Interviewer: The target is a DinB-like domain-containing protein from a Parcubacteria group bacterium.

Target sequence: MFNEFNFIHPKMSEKDMKSFGFWEDKDSAWHIEDVWCMAHIMHLAGVFPSVGIARKNGWNKPISNGFSEFTVGKGKKKVFILNNFA

Starting minibinder: SREVRRLSQEQSDASMDFFQKHADSNDVAAIKREMIEILSYMVEAFGSVSGEMSDYLRRELEKVRTEDASRKELKSQMRSILASIKDFERRAQ

The two are predicted to dock like this:
């Protein structure tokens, strides 16, 4: 069931991945790319059909540092982001 | 401060151990028991450091004790707690 979407920075430390419980998920997660913004996250999570539409809907902004968690799609999709901590 | 950094490090270590112990576990009662132990310590430890953080952690502890949360919801809660502590640490510096 595709209800969870994990986005992890490729340079995230092993300690932080283990501390947040994503070590077992590291190979199946989306790996954040330097050029991405929140619109890419929202598109890949299936909220918008394209990055362009996601940008137009207010998601043309940087991906938050550190850990973020939220639900989308009337509570049916959970998004986890483990980005660099600063 | 050094005390905030120490507590943040202790929570990171406790969280790492928690996820390693319960990686494949379906034992919600054991998960809750360990979370209560971890959070009870942190509520007390933050009590002289930040009333705001201690109050936040006490509310999270009460949720663990009273809510009928799933295994996934409890793990998500642990992640959020660690994130909040690390964010507090960064603001304190």
């Amino acid at each position: 069931m595709f209800n969870e979407f994990n986005f992890i920075h490729p340079k995230m430390s092993e300690k932080d991945m283990k501390s947040f419980g994503f070590w077992e998920d590291k190979d199946s997660a989306w790996h954040i790319e330097d050029v991405w913004c929140m619109a890419h996250i929202m598109h890949l999570a299936g909220v918008f059909p394209s990055v362009g539409i996601a940008r137009k809907n207010g998601w043309n902004k940087p991906i938050s540092n550190g850990f973020s968690e939220f639900t989308v799609g009337k509570g049916k999709k959970k998004v986890f982001i483990l980005n660099n901590f600063a | 401060s050094r005390e905030v950094r120490r507590l943040s490090q202790e929570q990171s270590d406790a969280s790492m151990d928690f996820f390693q112990k319960h990686a494949d576990s379906n034992d919600v009662a054991a998960i809750k028991r360990e979370m209560i132990e971890i959070l009870s310590y942190m509520v007390e430890a933050f009590g002289s450091v930040s009333g705001e953080m201690s109050d936040y952690l006490r509310r999270e502890l009460e949720k663990v004790r009273t809510e009928d949360a799933s295994r996934k919801e409890l793990k998500s809660q642990m992640r959020s707690i660690l994130a909040s502590i690390k964010d507090f640490e960064r603001r304190a510096q």

Designer: Every structure and outcome here is predicted, and none is measured.

Interviewer: The first candidate is Q9R/S12K/K72S. Binder Gln9 and Ser12 hydrogen-bond to target Lys15 and Ser19, and binder Lys72 pairs with target Glu4. Should it bind worse than the start, our reference?

Designer: No, it is predicted to bind about the same, so the reference stays. Arg9 has no lasting partner, Lys12 adds a salt bridge to target Asp16, and Ser72 hydrogen-bonds to Glu4. Gains and losses may cancel.

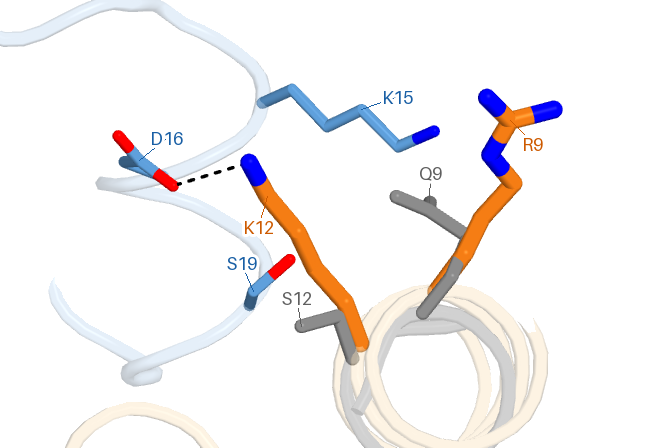
S12K and Q9R near target Lys15, Asp16 and Ser19, with old side chains gray, new ones orange and target residues blue. Each close-up shows one of several predicted models, with close polar atoms joined by dashes; the text counts only contacts that most of the models share.

Interviewer: Binder Ser12 meets target Ser19, Arg79 hydrogen-bonds to the target's Phe20 and Gly21 backbone, and Lys86 pairs with target Asp16. Does S12L/R79I/K86V help or hurt?

Designer: It hurts predicted binding badly. No reliable pose emerges, perhaps because isoleucine and valine cannot replace those polar bonds.

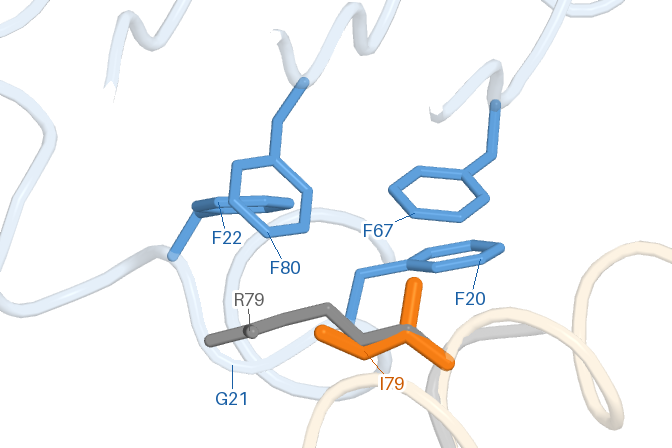
R79I overlaid on the reference pose, near target Phe20, Gly21 and Phe22.

Interviewer: Binder Phe19 lies against target Ser19, Phe20 and Gly21, while Lys72 pairs with target Glu4. How would binding shift with F19K/K72R?

Designer: It is expected to weaken sharply. Lys19 only grazes the target, Arg72 moves to target Phe2, and the binder shifts, losing its bonds to target Lys15 and Ser19. Charged lysine probably suits the ring's site poorly.

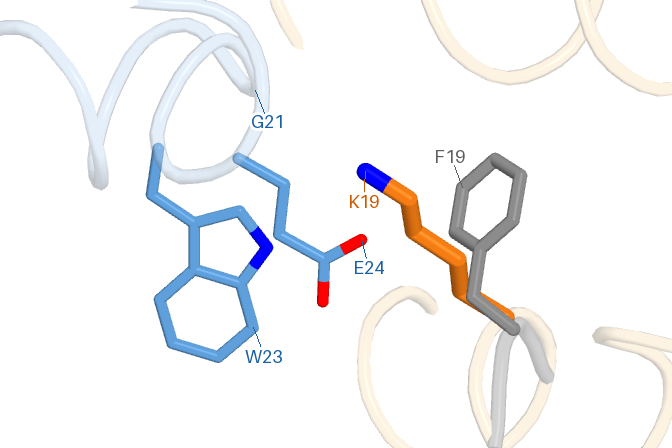
F19K near target Gly21, Trp23 and Glu24, with the old binder overlaid on the new pose.

Interviewer: Binder Ser12 and Phe19 both touch target Ser19, and Ser76 hydrogen-bonds to target Glu69. Does S12W/F19I/S76K improve binding?

Designer: No, predicted binding is far worse, with no dependable placement. Bulky replacements for two serines may crowd the interface, though isoleucine could also contribute.

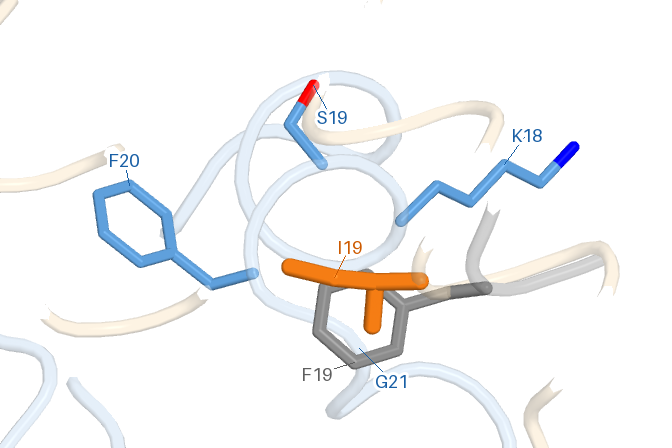
F19I overlaid on the reference pose, beside target Lys18 through Gly21.

Interviewer: Binder Phe19 and Arg79 both contact target Phe20 and Gly21. Should F19K/R79S bind worse than the reference?

Designer: Yes, far worse in the prediction, and its position is uncertain. Removing both large side chains probably releases that target segment.

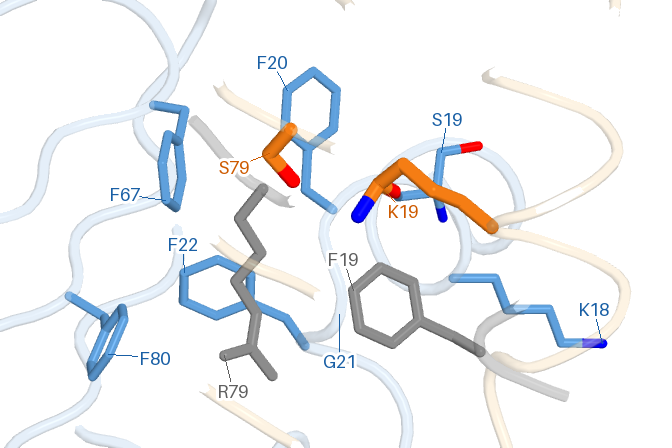
R79S and F19K near target Ser19, Phe20, Gly21 and Phe22.

Interviewer: Binder Leu82 rests on target Ser19 and Phe20, while Arg90 brushes target Phe85 and Ala86. Does L82S/R90I help or hurt?

Designer: It hurts modelled binding. Ser82 still touches Phe20 and Ile90 meets Phe85, but binder Arg79 loses its packing against Phe20. Serine likely covers that ring less well than leucine.

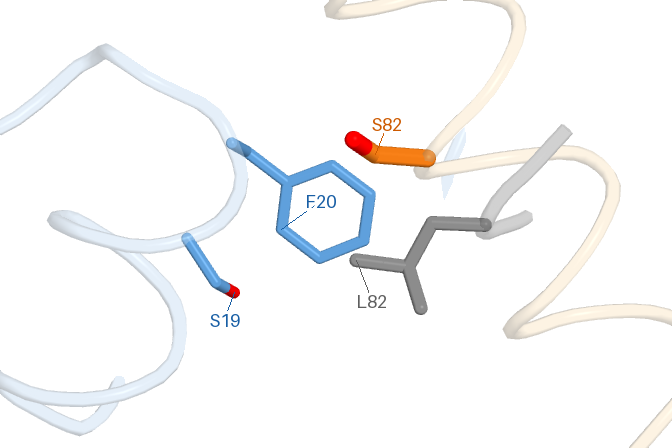
L82S beside target Ser19 and Phe20.

Interviewer: Binder Phe19 and Arg79 share target Phe20 and Gly21, while binder Gln20 has no stable partner. How would binding shift with F19L/Q20L/R79Y?

Designer: It is predicted to weaken greatly, leaving no trustworthy pose. Tyrosine probably cannot reproduce arginine's hydrogen bonds to the target backbone.

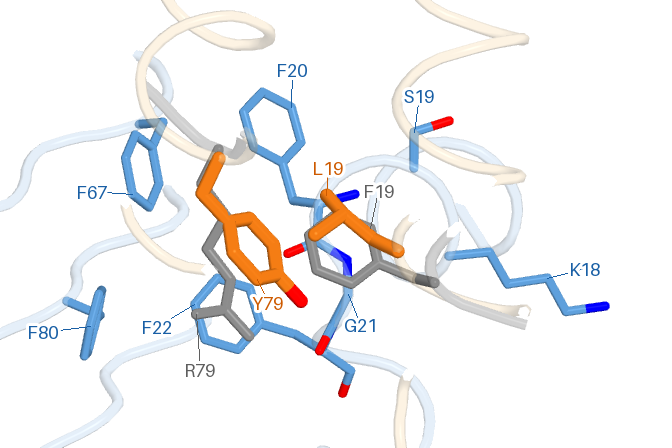
R79Y and F19L overlaid on the reference pose, near target Phe20 and Gly21.

Interviewer: Binder Phe19 touches target Ser19 through Gly21, and Ala83 touches target Phe20 and Phe67. Does F19I/A83V improve binding?

Designer: No, computed binding is much worse, and the arrangement is unresolved. Both replacements branch close to the backbone, which may fit poorly here and is less favorable in helices.

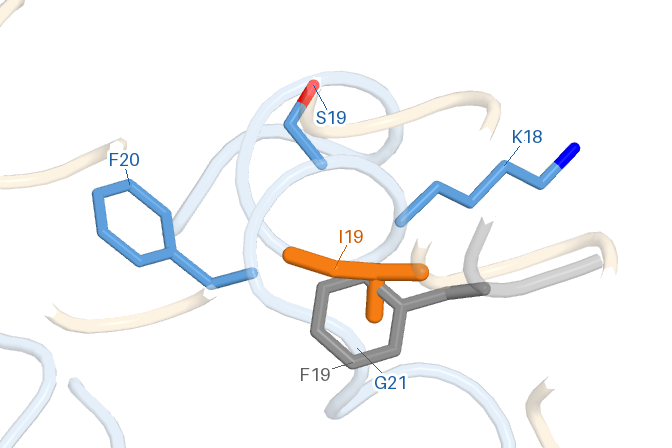
F19I overlaid on the reference pose, near target Ser19, Phe20 and Gly21.

Interviewer: F19L/A83G changes the same two neighbors of target Phe20. Should it bind worse than the reference?

Designer: No, it is predicted to bind better and becomes the reference. Leu19 keeps the ring's partners, while Gly83 hardly reaches the target. The binder shifts, giving up its bonds to target Lys15 while bringing Met16 onto target Ser19 and Phe20, and Gln20 onto target Lys18. Smaller residues may permit this reseating, but neither substitution can take sole credit.

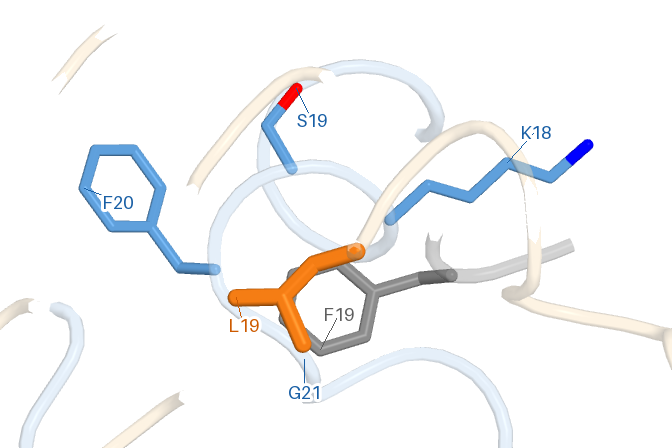
F19L beside target Lys18 through Gly21.

Interviewer: Now binder Leu19 touches target Phe20, Gln20 touches target Lys18, and Arg79 bonds to the target's Glu4, Asn6 and backbone. Does L19N/Q20E/R79M help or hurt?

Designer: It hurts predicted binding severely, with no convincing pose. Methionine cannot maintain that polar network, and asparagine probably sacrifices nonpolar packing.

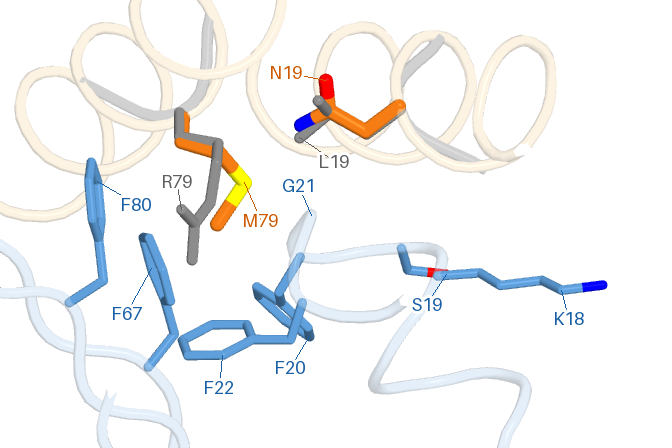
R79M and L19N overlaid on the reference pose, near target Phe20 and Gly21.

Interviewer: Binder Met16 covers target Ser19 and Phe20, Gln20 meets target Lys18, and Lys75 pairs with target Glu24 and Asp25. How would binding shift with M16K/Q20A/K75I?

Designer: It is expected to stay about level, so the reference stands. Lys16 keeps methionine's contacts, Ala20 adds a backbone hydrogen bond to Lys18, and Ile75 meets target Gly21. Binder Lys72 picks up Asp25, possibly offsetting the lost salt bridges.

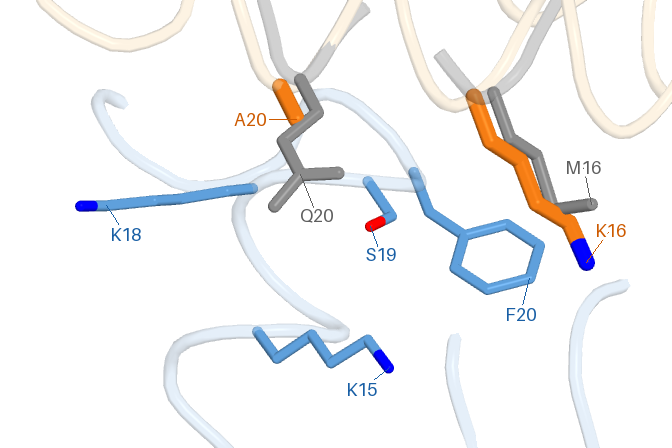
M16K and Q20A near target Lys18, Ser19 and Phe20.

Interviewer: Binder Gln20 sits against target Lys18, and Leu82 against target Phe20 and Phe67. Does Q20F/L82A improve binding?

Designer: No, modelled binding is far worse, without a settled pose. The added ring may crowd Lys18, while alanine may leave the target's aromatic patch uncovered.

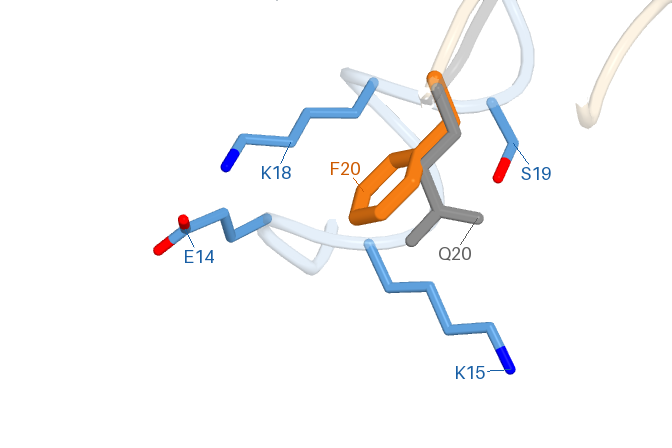
Q20F overlaid on the reference pose, near target Lys15, Lys18 and Ser19.

Interviewer: Binder Asp24, in a loop, bonds to target Lys18 and Trp23, Arg71 to target Glu24, and Ser80 to target Lys78. Should D24P/R71S/S80A bind worse than the reference?

Designer: Yes, the prediction is much worse and offers no reliable contacts. Losing polar partners at three sites together is a plausible cause.

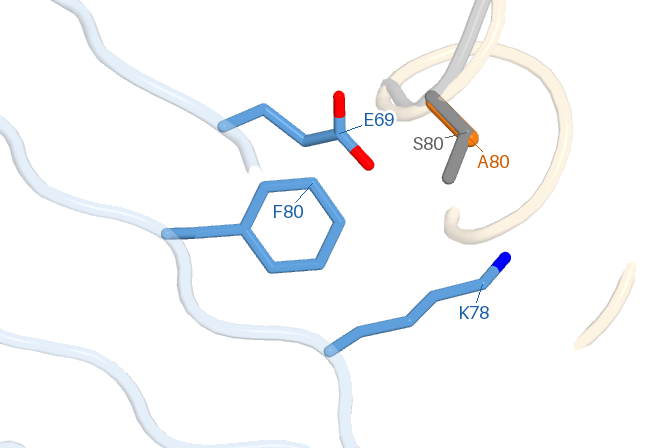
S80A overlaid on the reference pose, near target Glu69, Lys78 and Phe80.

Interviewer: Binder Leu19, Arg79 and Leu82 all contact target Phe20. Does L19E/R79W/L82F help or hurt?

Designer: It hurts computed binding greatly, and the placement is unclear. A new charge and two large rings probably disrupt the interface's center.

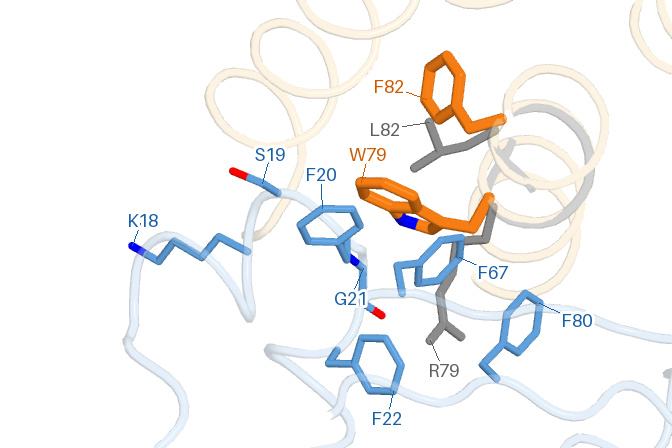
R79W and L82F overlaid on the reference pose, near target Phe20, Phe67 and Phe80.

Interviewer: Binder Arg79 pairs with target Glu4, and Leu82 covers target Phe20 and Phe67, which binder Lys86 only skims. How would binding shift with R79S/L82P/K86E?

Designer: It is expected to fall steeply, with no credible pose. Serine lacks arginine's reach, and proline likely distorts the binder's fourth helix.

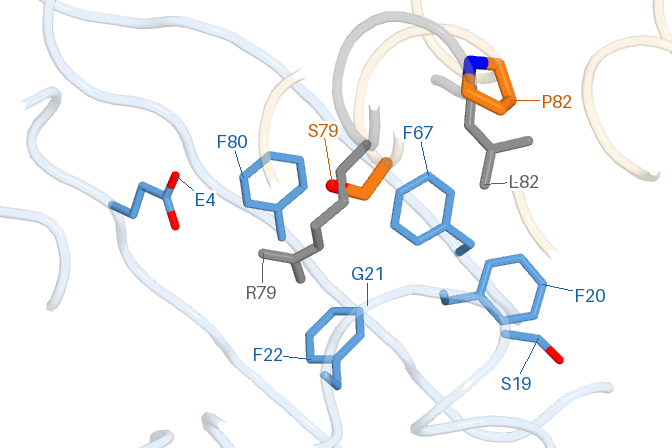
R79S and L82P overlaid on the reference pose, near target Glu4, Phe20 and Phe67.

Interviewer: Binder Gln20 touches target Lys18, and Ser76 hydrogen-bonds to target Glu4 and Lys78. Does Q20T/S76E improve binding?

Designer: No, predicted binding is far worse, and the contacts are uncertain. Glutamate may repel Glu4, and threonine may unsettle the first helix.

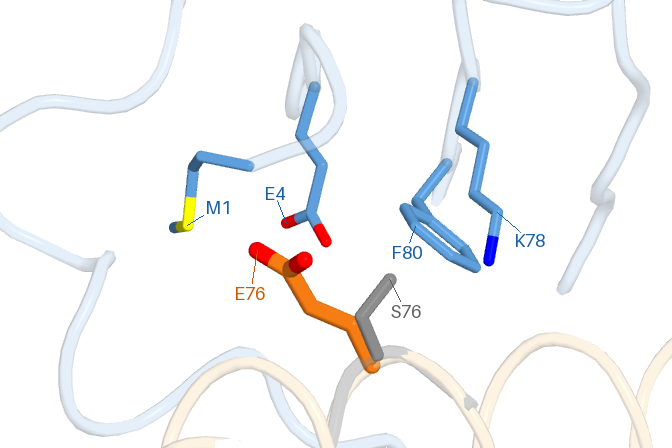
S76E overlaid on the reference pose, near target Glu4 and Lys78.

Interviewer: Binder Asp13 and His22 lack steady target partners, while Gln20 meets target Lys18. Should D13E/Q20A/H22Y bind worse than the reference?

Designer: No, it is predicted to bind better and becomes the reference. Ala20 still touches Lys18, while Glu13 and Tyr22 make no lasting target contact. Binder Asp24 loses its hydrogen bond to target Trp23, and Lys72 leaves target Met1. The contacts don't explain the gain, although alanine and glutamate might stabilize the first helix.

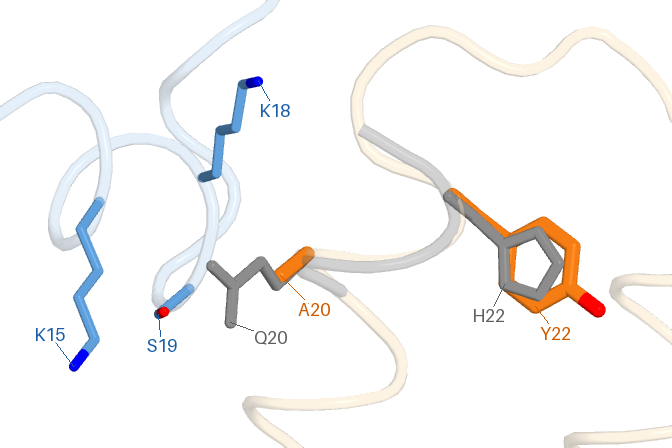
Q20A and H22Y near target Lys15, Lys18 and Ser19.

Interviewer: Which design is best overall?

Designer: The one carrying D13E/F19L/Q20A/H22Y/A83G, which has a confidently modelled interface and is predicted to bind far better than the start.

Its sequence: SREVRRLSQEQSEASMDFLAKYADSNDVAAIKREMIEILSYMVEAFGSVSGEMSDYLRRELEKVRTEDASRKELKSQMRSILGSIKDFERRAQ

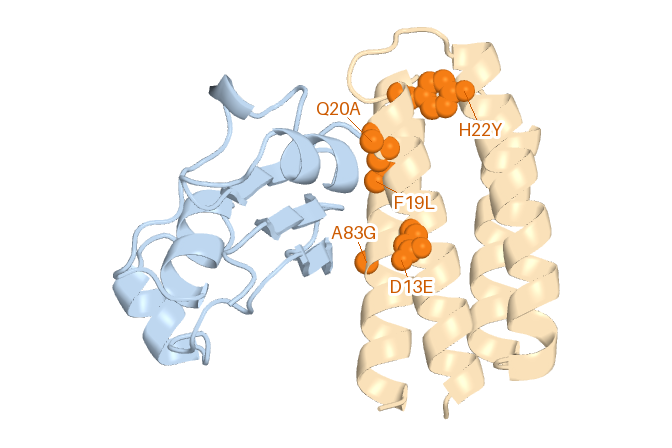
The final complex, with the target pale blue, the binder pale orange and side chains that differ from the start as orange spheres.

Interviewer: What does this target want from a binder?

Designer: The predictions favor nonpolar packing around target Phe20, supplied by binder Met16, Leu19 and Leu82, with a small Ala20 against target Lys18 and little bulk at binder position 83. They also favor arginine at binder position 79, bonding to target Glu4, Asn6 and the backbone of Phe20 and Gly21. Every candidate replacing it fares far worse, though always alongside other substitutions.

Around that center, the binder's small, polar Ser76 and Ser80 hydrogen-bond to target Lys78 and nearby glutamates, while its positive Arg71 and Lys75 pair with target Glu24.

On the binder, the predictions discourage charged residues or isoleucine at 19, long charged side chains at 76, replacing Leu82, and proline at the interface. Since no substitution appears alone, each preference remains an inference.